# Antibody Fv variants against a Streptococcus YopX-domain protein

The target is a YopX protein domain-containing protein from Streptococcus.

Target sequence: MRVPKFRTWVKDEKRMLPVGDLDSSYKTTYLEESNGYRCERFFDEIELMEFTGLKDKNGVEICEGDIVKHKYICDGTFYTEAVIYDKNYASFGLKAKHGTIFYFVELNNDGLSSLEVIGNIWENKDLLGE

Starting antibody, heavy and light variable domains: VH: EVQLQESGAELMKPGASVKISCKATGYTSTKDRMEWIKQRPGHSLEWIGEIRIGTGKAYYNEKVKGKVTFTADASSNTAYMQLSSLTSEDSAVYYCARRHHPGDYWGQGTTLTVSS VL: DIELTQSPATLSVTPGDSVSLSCRASQSVGRHVHWYQQKSHESPRLLIKYGEEISSGIPSRFSGSGSGTDFTLSINSVETEDFGVYFCQQRYNAPPTFGGGTKLDIK

In silico complex, binder last:
């Protein structure tokens, strides 16, 4: 059984918190504070991000909004791109500057083994450059 | 419909300990949290803390650190609050409450009187 | 801890009057304020959730508004059963806290 896993960016507080529980009927999340208390936030108060189910070369779980370094097969150049979910293709991928999406399902084992999470778009937007 | 029944009123001496129970009946969820609220005469409501019935995990207001211990019995759907080293400052009505969408449920309150 | 300041402390009115009760938070709590009514010798009763959502079974003469730091509970045409104490509560951050209450008395 696949169990989806999430994290959140709390907009007004500008911090990343793990999800303890979701209530899709009320469109709320219960976020795990460091002291173990769970505070409630509505979906419009957060950016909800889903983990892809993949790990980078260091065993770090890859999530929506992560900034990932990877090596292109064709030229061997390293690129830094954001993880997005493309609902038009029901797939996670890396979004290049020109709008091209490199879907994870299309990478072979060598492509997948080059992946490295180096930050995320909420805390480290500068890693993407412009 | 959830109903919360608290244990009866208590008359205690300073230095003693007391255990107050709150039994939930009706439709319940294992994700529900049981909260405890204190109200001293002439004062507002004070959140003491909460316990998640399914896991027994408890969170306490820092103001009651060392005074209060929560436990739960998931099989009987009962939460317990123990107060130790009682003083006159502990004289209050103690409510249990459970927030469950779309409603909110409160016990009838347990009056604790600590007299010297 | 987030402080909630309620005003006025006491409000004396005649049945049929319309009233507004204020709750101010020491910092923004979004819409995470709830209003309770407590009649003499009774448990608190939830009236308003999330600043403005009326709780099930609550008469339509009760309404809530506000977000951020300033919240208002309004009672249109007070009835005799409405006399008691009204508390606001924030649940934005731990610990949840209550205001000091507004007592609604008969004039």
């Amino acid at each position: 059984m696949r169990v989806p896993k999430f994290r959140t960016w709390v907009k007004d507080e500008k911090r990343m918190l793990p999800v303890g529980d979701l209530d899709s009927s009320y469109k709320t999340t219960y976020l795990e504070e460091s002291n173990g208390y769970r505070c409630e936030r509505f979906f419009d108060e957060i950016e909800l991000m889903e983990f892809t189910g993949l790990k980078d070369k260091n065993g770090v779980e890859i999530c929506e909004g992560d900034i990932v370094k990877h090596k292109y097969i064709c030229d061997g150049t390293f690129y830094t791109e954001a993880v997005i979910y493309d609902k038009n293709y029901a797939s996670f991928g890396l979004k290049a500057k020109h709008g091209t999406i490199f879907y994870f399902v299309e990478l072979n084992n060598d492509g997948l083994s080059s992946l490295e999470v180096i930050g995320n778009i909420w805390e480290n937007k500068d890693l993407l450059g412009e | 419909e959830v109903q919360l029944q608290e244990s009866g009123a208590e008359l205690m001496k300073p230095g003693a300990s007391v255990k107050i129970s709150c039994k939930a009946t009706g439709y319940t969820s294992t994700k529900d949290r049981m909260e405890w609220i204190k109200q001293r005469p002439g004062h507002s409501l004070e959140w003491i803390g909460e316990i998640r019935i399914g896991t027994g995990k408890a969170y306490y207001n820092e103001k009651v650190k060392g005074k209060v211990t929560f436990t739960a019995d998931a099989s009987s759907n009962t939460a317990y609050m123990q107060l130790s080293s009682l003083t006159s400052e502990d004289s209050a009505v103690y409510y249990c409450a459970r927030r469950h969408h779309p409603g909110d449920y409160w016990g009838q309150g347990t009056t604790l009187t600590v007299s010297s | 801890d987030i402080e909630l300041t309620q005003s006025p402390a006491t409000l004396s009115v005649t049945p049929g009057d319309s009233v507004s009760l204020s709750c101010r938070a020491s910092q923004s709590v979004g819409r995470h304020v709830h209003w309770y009514q407590q009649k003499s010798h009774e448990s608190p009763r939830l009236l308003i959730k999330y600043g403005e959502e009326i709780s099930s079974g609550i008469p339509s003469r009760f309404s809530g508004s506000g977000s951020g730091t300033d919240f208002t509970l309004s009672i249109n045409s007070v009835e005799t059963e409405d006399f008691g104490v009204y508390f606001c509560q924030q649940r934005y951050n731990a610990p949840p806290t209550f205001g000091g209450g507004t007592k609604l008395d008969i004039k």

All structures and binding effects described here were computed; none was measured. Residues are numbered sequentially along each chain.

## Heavy-chain R33F/Y59S

This variant changed two heavy-chain residues. Arg33 in CDR-H1 made only slight contact with target Tyr30 and Arg38. Tyr59 in CDR-H2 lay against target Gly36 and Tyr37, and its side chain hydrogen-bonded to the backbone of Gly36.

Predicted binding was essentially unchanged, so the starting design remained the parent. Phe33 sat against Arg38, while Ser59 kept Tyr37 but lost the hydrogen bond. Heavy-chain Arg99 newly touched Tyr37, which may have offset that loss.

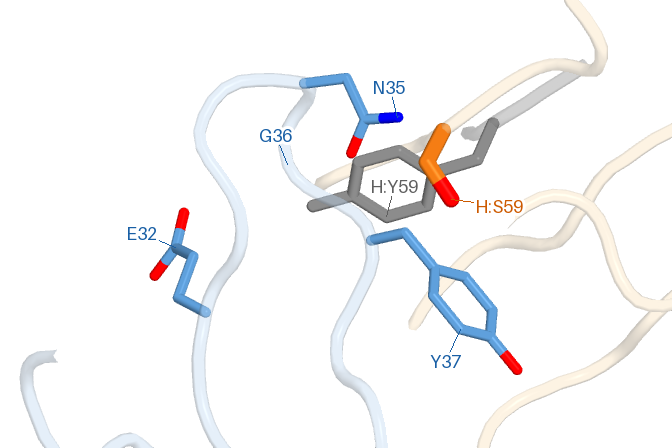
Heavy-chain Y59S near target Glu32, Asn35, Gly36 and Tyr37, with the old side chain gray, the new one orange and the target's residues blue. Here and below, any dashes link polar atoms that lie close in one sampled model; the text follows the consensus of the predictions, so the two can differ.

## Light-chain R31W/H32A

Both substitutions fell in CDR-L1. Arg31 lay against target Phe42 and formed a salt bridge with target Asp44. Its neighbor His32 touched target Glu40 and Phe42 and hydrogen-bonded to Glu45.

The calculation strongly disfavored the pair, and the parent was kept. The variant had no reliable predicted placement, so no new contacts can be described. A likely factor is that neutral Trp31 could not replace the charge pairing with Asp44.

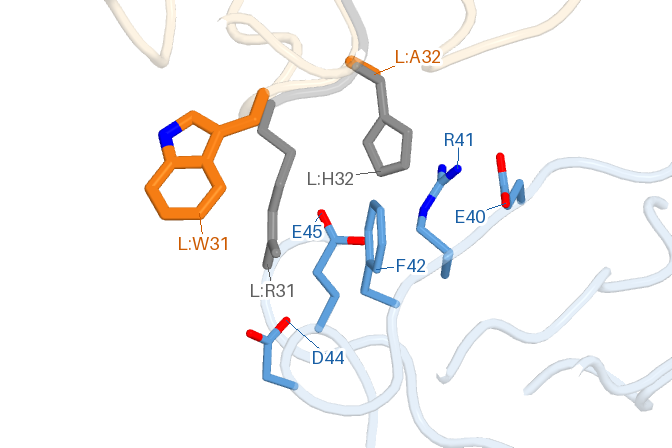
Light-chain R31W and H32A, laid onto the earlier design's pose, near target Glu40, Arg41, Phe42, Asp44 and Glu45.

## Heavy-chain R33W/G103D with light-chain A94Q

Arg33 was again replaced, this time by tryptophan. Gly103 in CDR-H3 had no lasting contact with the target, and Ala94 in CDR-L3 rested against target Tyr37.

This combination was favored by the calculation and became the new parent. Trp33 sat against target Arg38. Gln94 touched Tyr37 and Arg38, and hydrogen-bonded to the backbone of Arg38 through both its side chain and its own backbone. Asp103 touched nothing consistently. The pose also shifted, and heavy-chain Glu50 gained a salt bridge with Arg38. The polar Gln94 side chain probably helped, though the three substitutions were not separated.

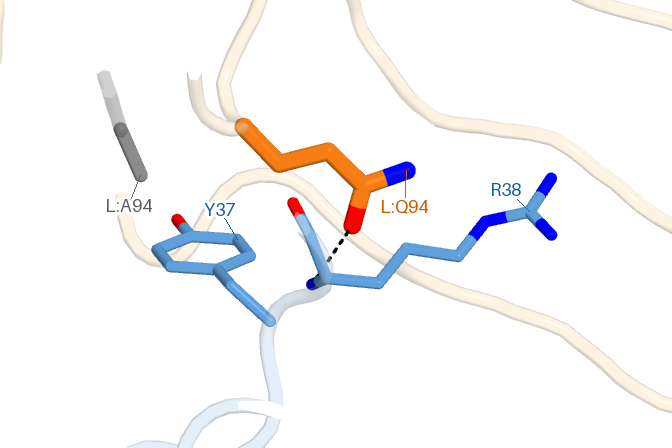
Light-chain A94Q near target Tyr37 and Arg38.

## Heavy-chain W33K/K57L with light-chain Y92D

In the parent, Trp33 covered target Arg38, and heavy-chain Lys57 in CDR-H2 formed a salt bridge with target Glu32. Light-chain Tyr92 in CDR-L3 hydrogen-bonded to target Glu13, lay against Arg41, and made backbone hydrogen bonds to Glu40 and Arg41.

The predicted effect was strongly negative, and the parent stood. No dependable pose emerged. Charge offers a plausible reason: Lys33 would have faced Arg38, and Asp92 would have sat near Glu13 and Glu40.

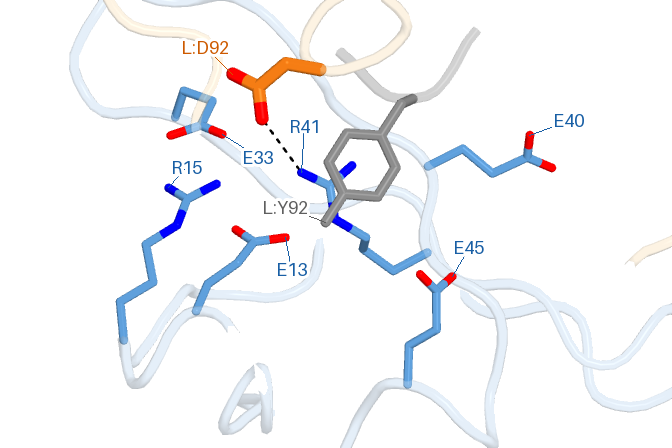
Light-chain Y92D near target Glu13, Arg15, Glu33, Glu40, Arg41 and Glu45.

## Heavy-chain W33F with light-chain R31D

Here one aromatic ring replaced another at heavy-chain position 33, beside target Arg38. In the light chain, an acid replaced Arg31, which touched target Phe42 and paired with Asp44.

Predicted binding was greatly reduced, leaving the parent in place. Again the variant could not be placed with confidence. Asp31 would probably have repelled Asp44; how much W33F contributed is unresolved.

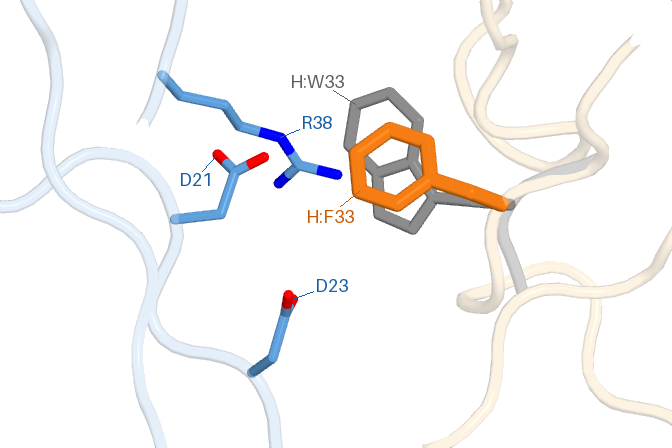
Heavy-chain W33F, laid onto the earlier design's pose, near target Asp21, Asp23 and Arg38.

## Light-chain Y50R/R91Q/Y92V

Tyr50 in CDR-L2 lay against target Thr28, Glu40 and Phe42 and hydrogen-bonded to Glu40. Arg91 in CDR-L3 only grazed Glu40. Tyr92 held the Glu13, Glu40 and Arg41 contacts described above.

This triple variant was predicted to weaken binding severely, and the parent was retained. Its pose was too uncertain to read. Losing the aromatic ring of Tyr50 beside Phe42 may have mattered, but the substitutions were not tested apart.

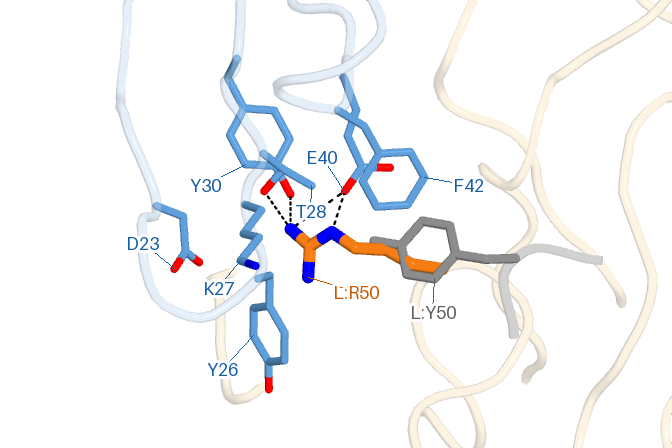
Light-chain Y50R near target Asp23, Tyr26, Lys27, Thr28, Tyr30, Glu40 and Phe42.

## Heavy-chain R99D with light-chain R91Q

Arg99 in CDR-H3 touched and hydrogen-bonded to target Tyr30, but its positive charge lay close to that of target Arg38. Light-chain Arg91 still made only marginal contact with Glu40.

The calculation found no meaningful difference, so the parent did not change. Asp99 formed a salt bridge with Arg38, and Gln91 remained marginal. Light-chain His32 lost its hydrogen bond to Glu40, which may have cancelled the benefit of the new charge pair.

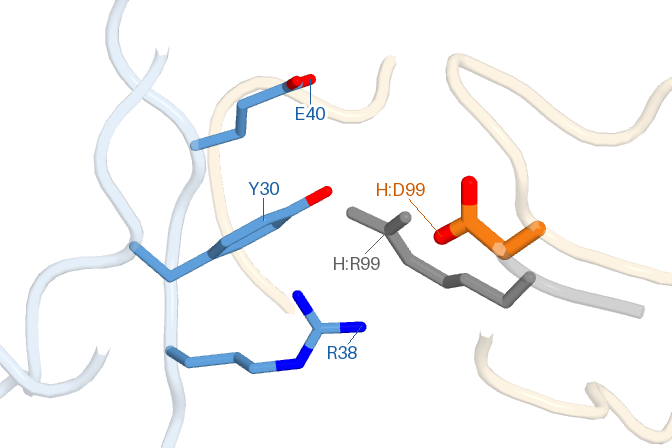
Heavy-chain R99D near target Tyr30, Arg38 and Glu40.

## Heavy-chain W33Y with light-chain Q94L

Trp33 lay against target Arg38. Gln94 touched Tyr37 and Arg38 and held the backbone of Arg38 with two kinds of hydrogen bond.

Predicted binding was reduced, and the parent was kept. The pose shifted: Tyr33 made no lasting contact, and Leu94 kept only Tyr37. Salt bridges from heavy-chain Glu50 to Arg38 and from Lys57 to Glu32 also disappeared. Part of the loss probably reflects leucine's inability to hydrogen-bond through its side chain.

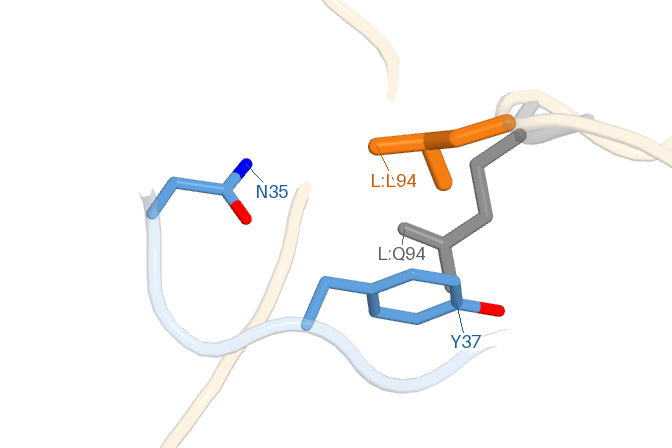
Light-chain Q94L near target Asn35 and Tyr37, with the old binder laid onto the new pose.

## Heavy-chain G54S with light-chain Y92M

Gly54 in CDR-H2 had no settled contact with the target. Tyr92 combined a hydrogen bond to target Glu13 with contact against Arg41 and backbone hydrogen bonds to Glu40 and Arg41.

The substitutions were together predicted to strengthen binding, and this variant became the parent. Met92 gave up the Glu13 bond but kept the other contacts; Ser54 still touched nothing steadily. Elsewhere, heavy-chain Trp33 reached target Asp23, Arg99 formed a salt bridge with Asp23, and Arg52 exchanged its salt bridge with Asp21 for a hydrogen bond to the backbone of Leu22. The new Arg99 charge pair may explain some of the gain, but neither substitution can be credited alone.

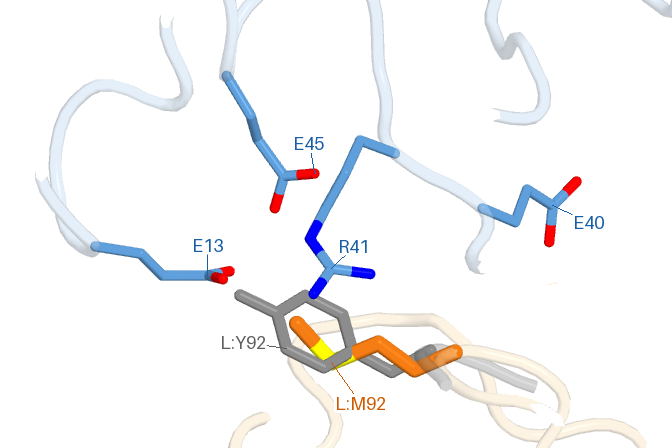
Light-chain Y92M near target Glu13, Glu40, Arg41 and Glu45.

## Heavy-chain R99N with light-chain R91N/N93R

Arg99 now paired with target Asp23 and touched Tyr30. Light-chain Arg91 had slight contact with Tyr30 and Glu40, while Asn93 in CDR-L3 hydrogen-bonded to target Arg41.

The predicted effect was negative, and the parent remained. Arg93 formed a salt bridge with Glu13 but put its charge near Arg41. Asn99 had only faint contact with Tyr30 and Arg38, and Asn91 grazed Glu40. Uncharged Asn99 could not restore the salt bridge with Asp23, a likely part of the cost.

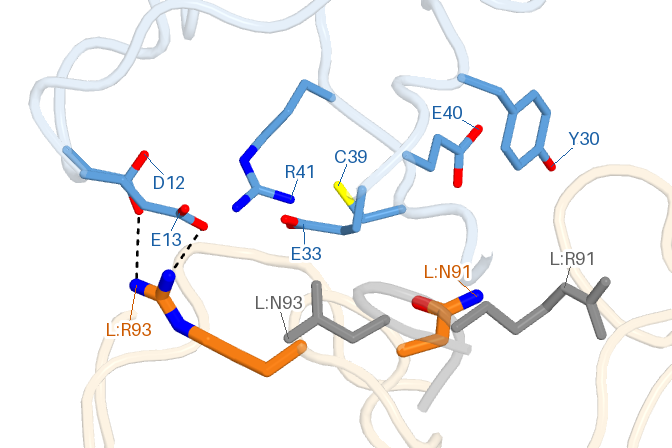
Light-chain N93R and R91N near target Asp12, Glu13, Tyr30, Glu33, Cys39, Glu40 and Arg41.

## Heavy-chain H101F with light-chain H32D

His101 in CDR-H3 had no stable contact in the parent. Light-chain His32 touched target Glu40, Arg41 and Phe42, and hydrogen-bonded to both the side chain and backbone of Glu40.

This variant was disfavored, so the parent carried on. Phe101 still found no stable contact. Asp32 lost the hydrogen bonds and sat near Glu40, where two negative charges would be expected to repel.

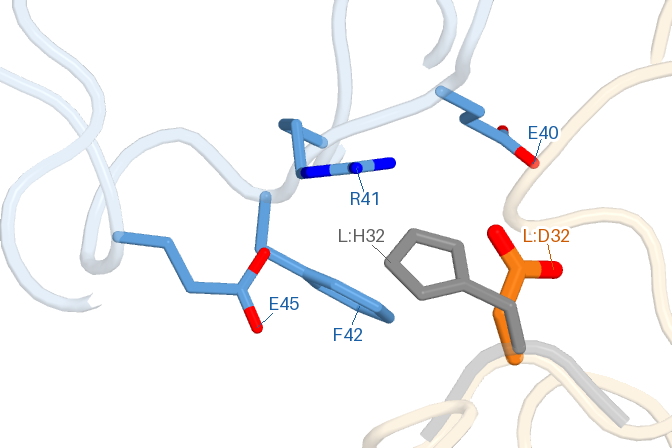
Light-chain H32D near target Glu40, Arg41, Phe42 and Glu45.

## Heavy-chain Y59L/R99E with light-chain M92G

Tyr59 now lay against target Arg38. Arg99 paired with Asp23 and touched Tyr30, while light-chain Met92 touched Arg41 and made backbone hydrogen bonds to Glu40 and Arg41.

Predicted binding fell, and the parent was unchanged. Leu59 still covered Arg38, Glu99 only brushed Tyr30, and Gly92 kept just its backbone bond to Arg41. Reversing the charge at position 99 probably hurt, since Asp23 is also acidic.

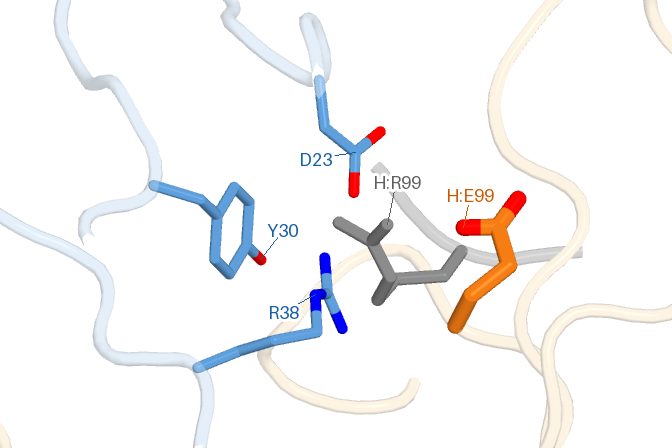
Heavy-chain R99E near target Asp23, Tyr30 and Arg38.

## Light-chain H32K/E53I/R91L

His32 held Glu40, Arg41 and Phe42 as before. Glu53 in CDR-L2 formed a salt bridge with target Lys27, and Arg91 had only minor contact with Tyr30 and Glu40.

The calculation disfavored this combination; the parent stayed. Lys32 gained a salt bridge with Glu45 but lost its earlier contacts. Ile53 and Leu91 made no lasting ones. Nonpolar Ile53 could not pair with Lys27, which may account for some of the loss.

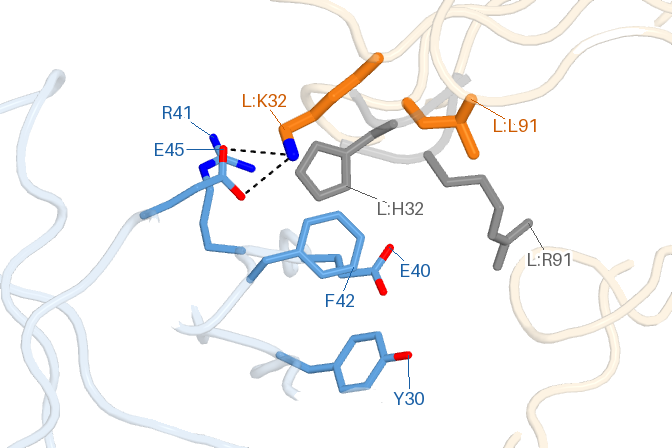
Light-chain H32K and R91L near target Tyr30, Glu40, Arg41, Phe42 and Glu45.

## Heavy-chain R99S with light-chain E53I/I54L

Arg99 paired with target Asp23, and light-chain Glu53 with target Lys27. Ile54, also in CDR-L2, had no consistent contact.

Binding was predicted to weaken, and the parent was kept. None of the three new residues made a lasting contact. Removing two charged side chains plausibly cost both salt bridges, though their separate effects remain unknown.

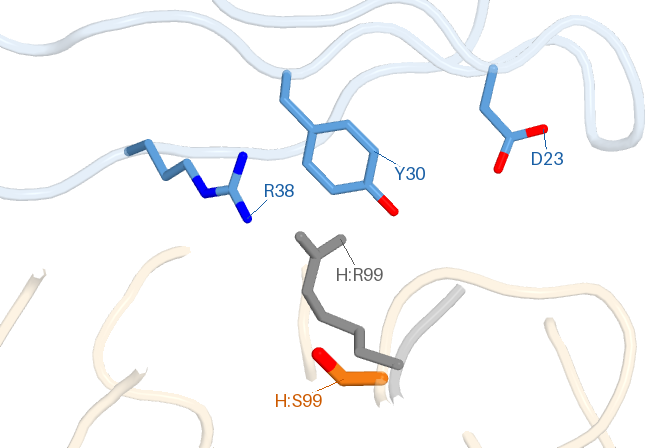
Heavy-chain R99S near target Asp23, Tyr30 and Arg38.

## The final design

The best design overall was the G54S/Y92M variant. Relative to the start, it carries heavy-chain R33W, G54S and G103D and light-chain Y92M and A94Q. Its predicted binding was far better than the starting antibody's, with moderate confidence in the modelled interface.

Final antibody, heavy and light variable domains: VH: EVQLQESGAELMKPGASVKISCKATGYTSTKDWMEWIKQRPGHSLEWIGEIRISTGKAYYNEKVKGKVTFTADASSNTAYMQLSSLTSEDSAVYYCARRHHPDDYWGQGTTLTVSS VL: DIELTQSPATLSVTPGDSVSLSCRASQSVGRHVHWYQQKSHESPRLLIKYGEEISSGIPSRFSGSGSGTDFTLSINSVETEDFGVYFCQQRMNQPPTFGGGTKLDIK

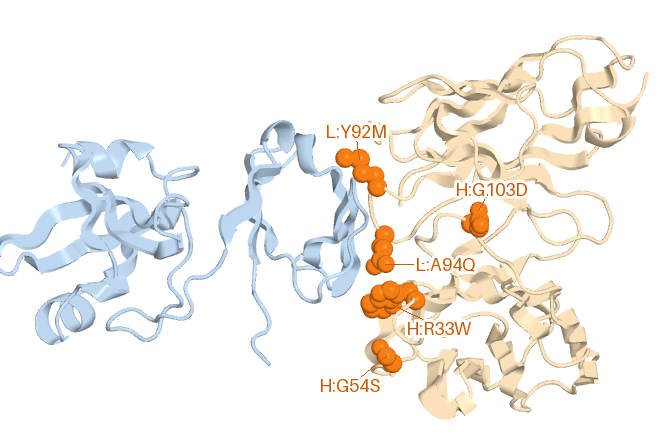
The whole final complex, with the target pale blue, the binder pale orange and the side chains that differ from the start shown as orange spheres.

## What this target wants from a binder

The predictions favor a binder that matches the target's alternating charges. In the heavy chain, position 33 appears to suit tryptophan, against Arg38 and Asp23; lysine, phenylalanine and tyrosine all came in disfavored combinations when they replaced it. Position 99 favors arginine opposite Asp23 once that salt bridge has formed. Asparagine, glutamate and serine all lost it, although aspartate was neutral in the earlier pose. Glu50 is worth keeping for Arg38.

In the light chain, the predictions favor a basic Arg31 near Asp44 and Glu45, and His32 beside Glu40 and Phe42. Tyr50 supplies an aromatic surface and a hydrogen bond, and Glu53 answers Lys27. Position 94 favors a polar side chain such as glutamine that can reach the backbone of Arg38. Position 92 accepts methionine, with its backbone bonds to Glu40 and Arg41 preserved. Position 91 looks more tolerant, since glutamine there accompanied no predicted change in one pairing.

The main things to avoid are acids facing Asp23, Glu40 or Asp44, and nonpolar replacements where a salt bridge or hydrogen bond is already in place. Most substitutions were tested in combination, so these preferences are best treated as predictions to test one position at a time.